The site on this ComF family protein from Pseudomonadota mixes oil and charge. An exposed phenylalanine, a proline, a tryptophan and several leucines lie among glutamates and arginines, so a binder has to cover the nonpolar surface while accommodating the charges beside it.

Target sequence: MRRCGACLGQEVALDLSVAGVDYGFPWNELLQQFKFGGRPELAELLLDRLDAALDDARPPAPDWLLPVPLALPRLRERGYNQSWELARRMARRRGLRCDARLLLRLRDTPHQIALPAAQRASNMRGAFAVEPLRLAELRGRSVALVDDVMTTGATLRELARVLRAAGVIHVQAWIIARTPLPP

The starting design is a 93-residue minibinder: MSEEDKELEKEVKEIVDQVLEKADSPEEAIEEVAREVKKRLRGKDFAFKLAVGYLIVRYVAERAMKEPESKLKAGFLNLRKPMKAFTELMKKS

Predicted starting complex, target first:
Amino acid sequence: MRRCGACLGQEVALDLSVAGVDYGFPWNELLQQFKFGGRPELAELLLDRLDAALDDARPPAPDWLLPVPLALPRLRERGYNQSWELARRMARRRGLRCDARLLLRLRDTPHQIALPAAQRASNMRGAFAVEPLRLAELRGRSVALVDDVMTTGATLRELARVLRAAGVIHVQAWIIARTPLPP
Amino acid sequence: MSEEDKELEKEVKEIVDQVLEKADSPEEAIEEVAREVKKRLRGKDFAFKLAVGYLIVRYVAERAMKEPESKLKAGFLNLRKPMKAFTELMKKS
């Protein structure tokens, strides 16, 4: 067989992604207040941008809208998961199912931008899982992952790998802001 | 940068300069930022105006912290209060 660990990671790329804005002036200031300024109400303004992008792209409707999970130490420090705040509001807007606990983050990984590209993929392996008692809820289903900022996409690709291993048949990402790849 | 981005950057710098010149207190500074954002960015959506205003507040703070005699320093040591005040002013018509 032609499958290897690195090949499996590459085989589970996202089916598509939609970003509301490019990360940068002036949107980075709004995102900073949302993420670190204690301003969860800014989620609605950020989602207006993502909604416009979704209306234009017209992606397939997912069965599940799931937040990128935050590691427990980060959640304790920050007090909330920004991606859950986005996911739950977007799910309400669009009449979609969502759940904060179906996807688990098992370890806190280092900042991805500081690593070489090849090392970023291997760094993410083992970081995520589907809640073991709930695997049947995802089998044969489609998922959209929600996050505030996508930099390299390594987190989203590893989550896609984990979801496909659980029997998910389509994985997309709905992101407030995407950064350009470094040169 | 696009021509639109360059024009926006110029507007931001002009507001920062104007606020630093005119305001005698942190409260006055935030009021001036809100007034100028509403005036100069009329026609932009609310999220865009908030984002630009947050950048302006940050620049005002950075410039004020560099001036030894600035009346604004104490109000901008922590940006949470000025950012909240700006947001509340932008919600008012």

Its helix 3 lies across the site, and helix 1 reaches the target's F25. Nothing here is measured in a lab: the structures are predictions, and each effect is judged from the modelled interface.

## Candidate 1: F48P

The binder's F48, in helix 3, rests against the target's P26 and W27. Replacing it with proline is computed to be unfavorable, and the model cannot place the binder reliably. Proline probably both removes aromatic surface and disturbs the helical backbone. The starting sequence remains the working design.

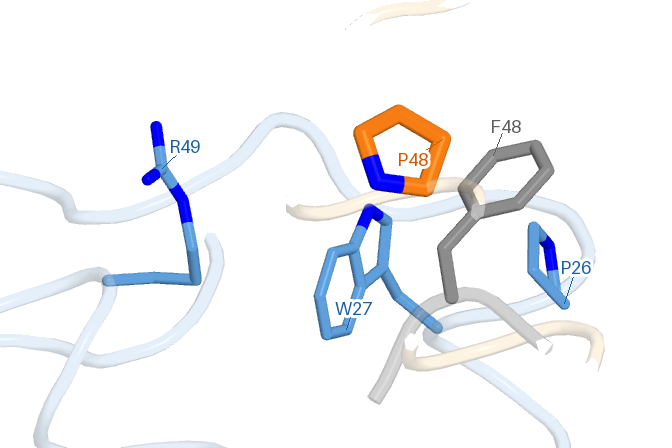
F48P beside the target's P26, W27 and R49, with the old side chain gray, the new one orange and target residues blue. Throughout, dashed lines are the polar contacts of just the one model drawn; only those that persist from model to model count as bonds in the text.

## Candidate 2: L8D

In helix 1, the binder's L8 touches the target's F25. With aspartate here, computed binding goes up sharply, and this becomes the working design.

D8 still meets F25, now joined by the binder's D5 and F48, while its Y54 reaches the target's E41. The binder's F48 leaves the target's W27, and its D45 loses a salt bridge to the target's R49. Aspartate is an odd partner for a phenyl ring, so the gain may come from the binder settling differently around F25.

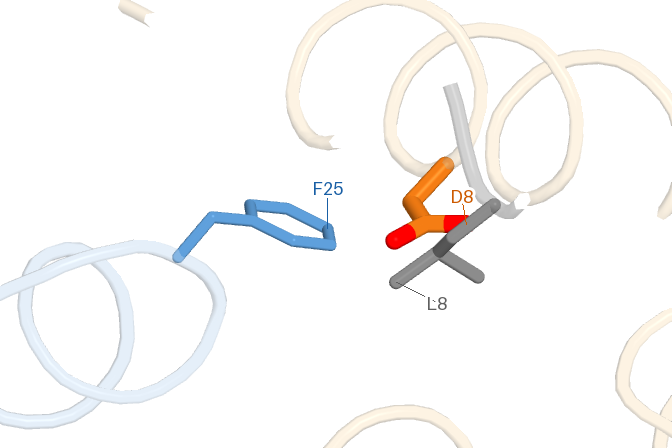
L8D with the target's F25.

## Candidate 3: L79I

The binder's loop residue L79 lies against the target's E41. Isoleucine leaves computed binding essentially unchanged and is not kept. It only grazes E41, which suggests that this contact contributes little by itself.

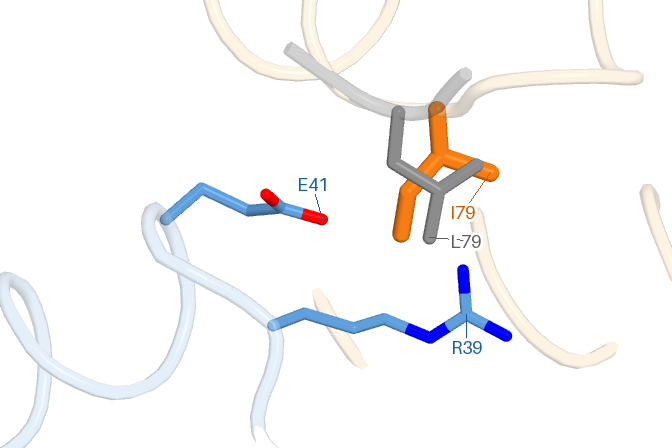
L79I near the target's R39 and E41.

## Candidate 4: A51V

A51, on the binder's helix 3, sits against the target's P26 and W27. Valine is computed to be strongly unfavorable, with no dependable binding arrangement emerging. There is probably no room for two extra methyl groups where the helices approach so closely. Alanine stays.

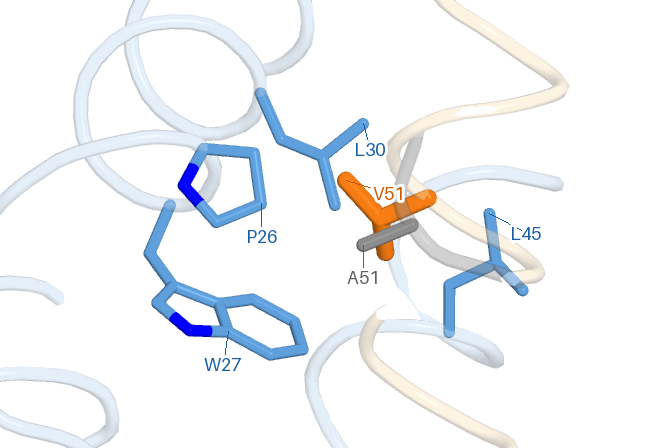
A51V among the target's P26, W27, L30 and L45.

## Candidate 5: D5V

The binder's D5 is another helix 1 contact with the target's F25. Computed binding goes down steeply with valine, so D5 is retained. V5 still touches the ring, but the binder's Y54 loses the target's E41. The contacts hardly explain so large a drop; aspartate may be better suited to the start of the helix.

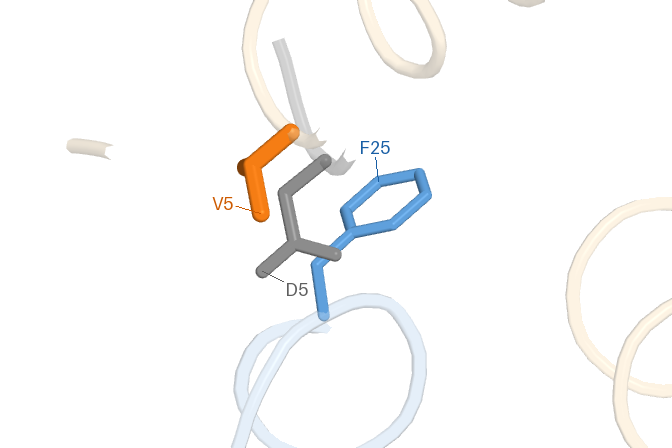
D5V with the target's F25.

## Candidate 6: F48M

In the working design, F48 covers the target's F25 and P26. Methionine is computed to be unfavorable and is dropped. It holds only P26; elsewhere the binder's V12 gains F25 and its L79 leaves the target's E41. Taken with the proline result, this suggests a need for a broad, flat ring.

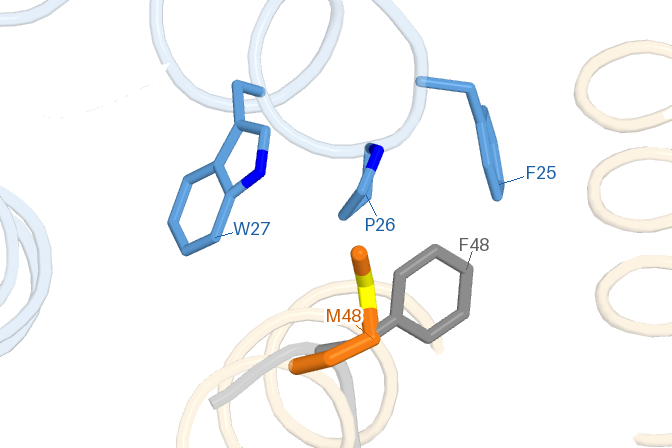
F48M beside the target's F25, P26 and W27.

## Candidate 7: L55F

From helix 3, the binder's L55 reaches the target's F25, P26, E29 and L30. Computed binding goes down with phenylalanine, and leucine stays. The binder shifts: F55 keeps only F25, and the binder's D5 and F48 lose that ring. Its D45 regains the salt bridge to the target's R49, evidently without compensating. The larger side chain probably cannot fit leucine's niche.

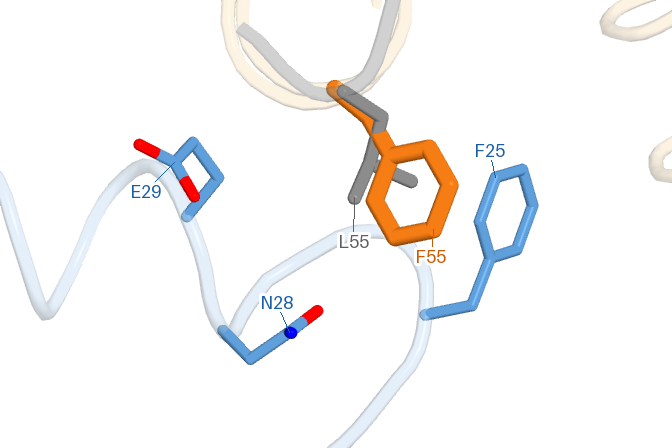
L55F with the target's F25, N28 and E29, the old binder superposed on the new pose.

## Candidate 8: L79F

Phenylalanine now replaces the binder's L79, which contacts the target's E41. The mutation is computed to be unfavorable and is set aside. The ring lies against the target's R39 instead, and the binder gains contacts with the target's F25 and L45. These do not explain the decline, though the loop may tolerate an isomer of leucine better than added bulk.

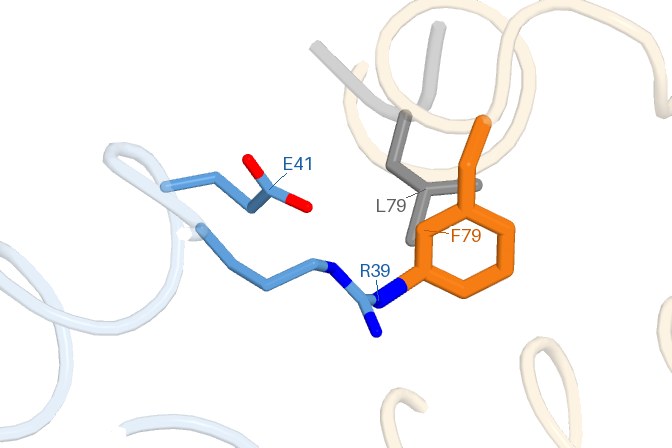
L79F near the target's R39 and E41.

## Candidate 9: V12L

V12, in the binder's helix 1, just brushes the target's F25. Leucine is computed to be about neutral, so the working design stands. L12 makes fuller contact with F25 and the binder's A47 picks up the target's W27, but its L55 loses F25. The changes may simply cancel.

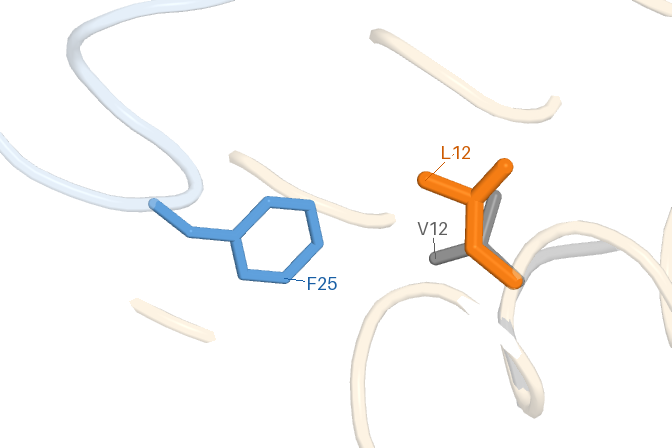
V12L with the target's F25.

## Candidate 10: L50A

The binder's L50, in helix 3, has only glancing contact with the target's L45. When it is trimmed to alanine, computed binding goes down, and L50 is kept. The faint contact persists, but the binder's Y54 loses L45 and its L79 loses the target's E41. Leucine probably braces its neighbors, particularly Y54 one turn along.

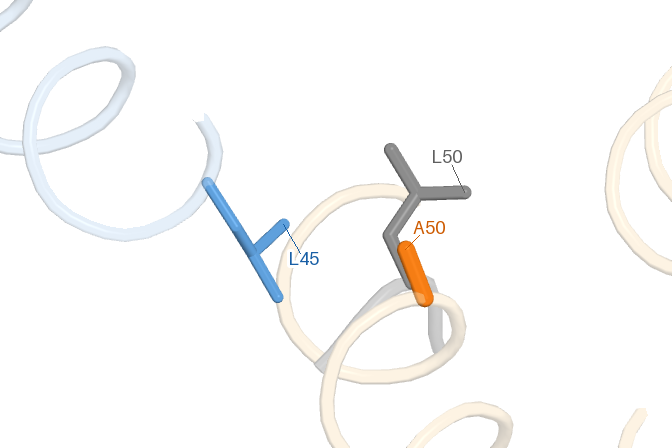
L50A with the target's L45.

## Candidate 11: Y54H

The binder's Y54 spreads from helix 3 over the target's L30, E41, L42 and L45. Histidine is computed to be unfavorable and is not adopted. Of those partners it retains only L45, and the binder's L79 also loses E41. The smaller, more polar ring seems unable to span this leucine patch.

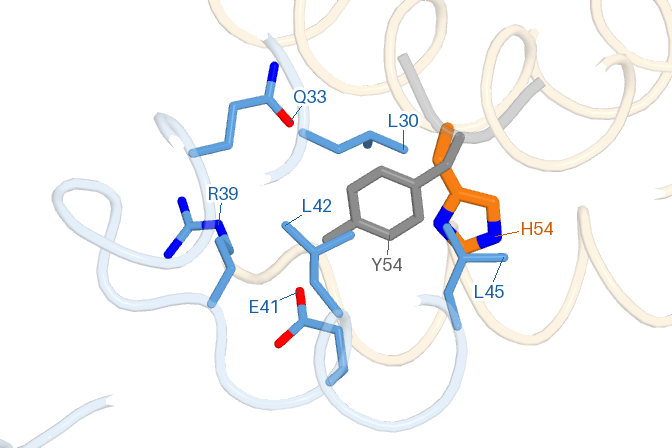
Y54H among the target's L30, Q33, R39, E41, L42 and L45.

## Candidate 12: L77E

L77, in a binder loop, has no persistent contact with the target. Glutamate is computed to be very unfavorable, so leucine remains. E77 makes no lasting contact either, yet the binder's Y54 loses the target's L30, its R58 loses a hydrogen bond to the target's Q33, and its L79 leaves the target's E41. A charge here may disrupt internal packing that supports the binding face.

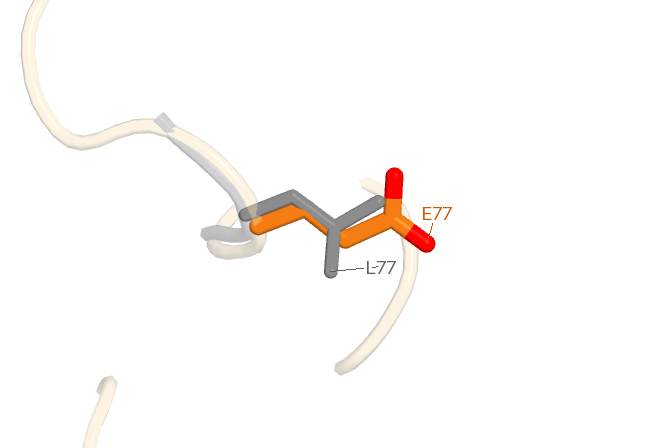
L77E, with the old binder superposed on the new pose and no target residue close enough to draw.

## Candidate 13: V57F

The binder's V57 belongs to helix 3 but makes no sustained contact with the target. Computed binding goes up with phenylalanine, which joins D8 in the working design. F57 also stays clear of the target, and the only added contact is between the binder's V12 and the target's F25. The effect is presumably indirect, perhaps through firmer packing within the binder.

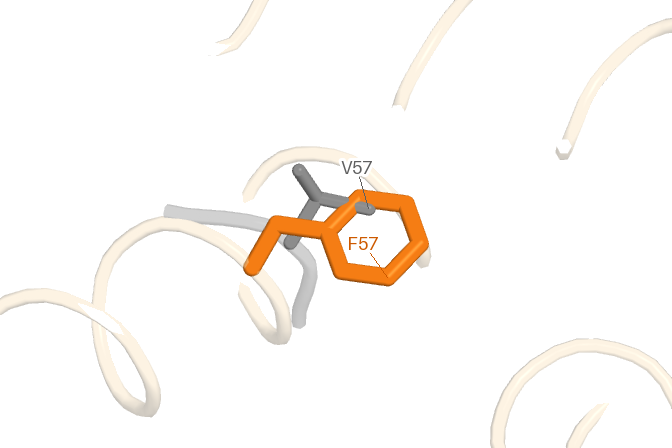
V57F, with no target residue close enough to draw.

## Candidate 14: L55V

Valine next replaces the binder's L55, which meets the target's F25, P26, E29 and L30. Computed binding goes down a long way, and the mutation is discarded. V55 reaches F25 and E29 but misses P26 and L30, and new contacts elsewhere, including the binder's D45 pairing with the target's R49, do not make up for it. With both larger and smaller residues faring worse, leucine's shape appears to matter.

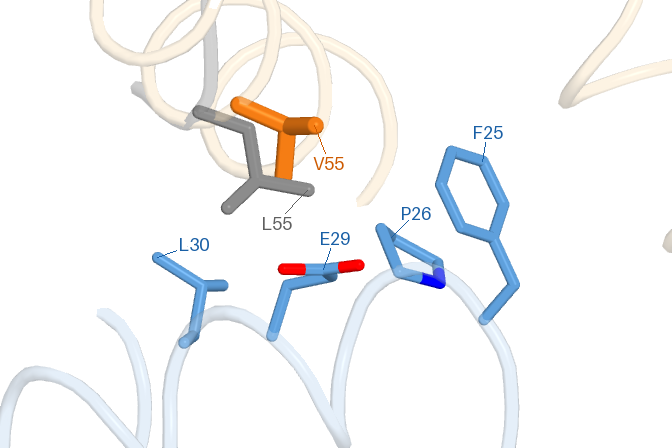
L55V among the target's F25, P26, E29 and L30.

## Candidate 15: R58S

On helix 3, the binder's R58 hydrogen-bonds to the target's Q33 and lies against both Q33 and the positively charged R39. Serine is computed to be favorable and enters the working design. It preserves the hydrogen bond while leaving R39, so relief of charge repulsion is the likely benefit.

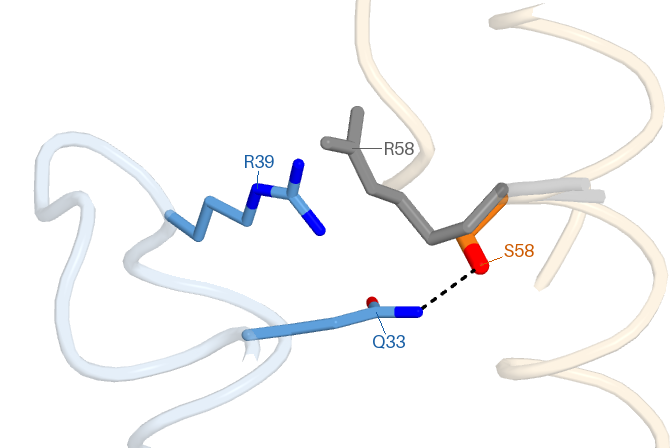
R58S with the target's Q33 and R39.

## What the target wants

The best design is L8D/V57F/R58S, with a confidently modelled interface and computed binding far above that of the start: MSEEDKEDEKEVKEIVDQVLEKADSPEEAIEEVAREVKKRLRGKDFAFKLAVGYLIFSYVAERAMKEPESKLKAGFLNLRKPMKAFTELMKKS

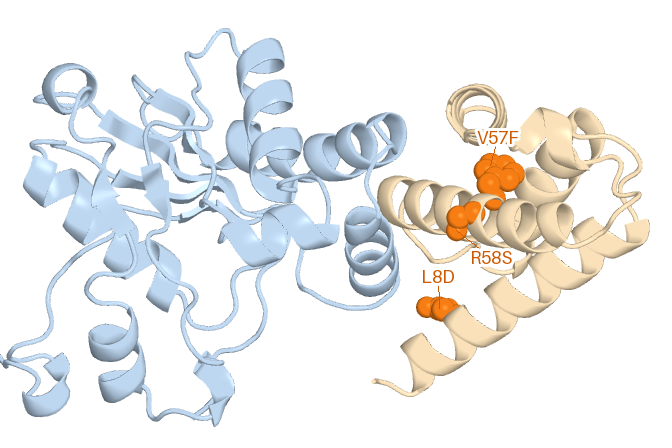
The final complex, with the target pale blue, the binder pale orange and the side chains that differ from the start as orange spheres.

The predictions favor a closely fitted helix 3: an aromatic ring at binder position 48 over the target's F25 and P26, a small alanine at 51 against P26 and W27, tyrosine at 54 across L30, L42 and L45 with a hydrogen bond to E41, and leucine at 55 against F25, E29 and L30. At binder position 58, they favor a small, neutral hydrogen-bonding partner for the target's Q33.

Helix 1 helps surround the target's F25, with aspartate preferred to the nonpolar alternatives tried at binder positions 5 and 8. Hydrophobic residues at 50, 57 and 77 appear to support the interface indirectly. The predictions argue against proline at 48, extra bulk at 51 or 79, resizing 55, a negative charge at 77, and a positive charge beside the target's R39.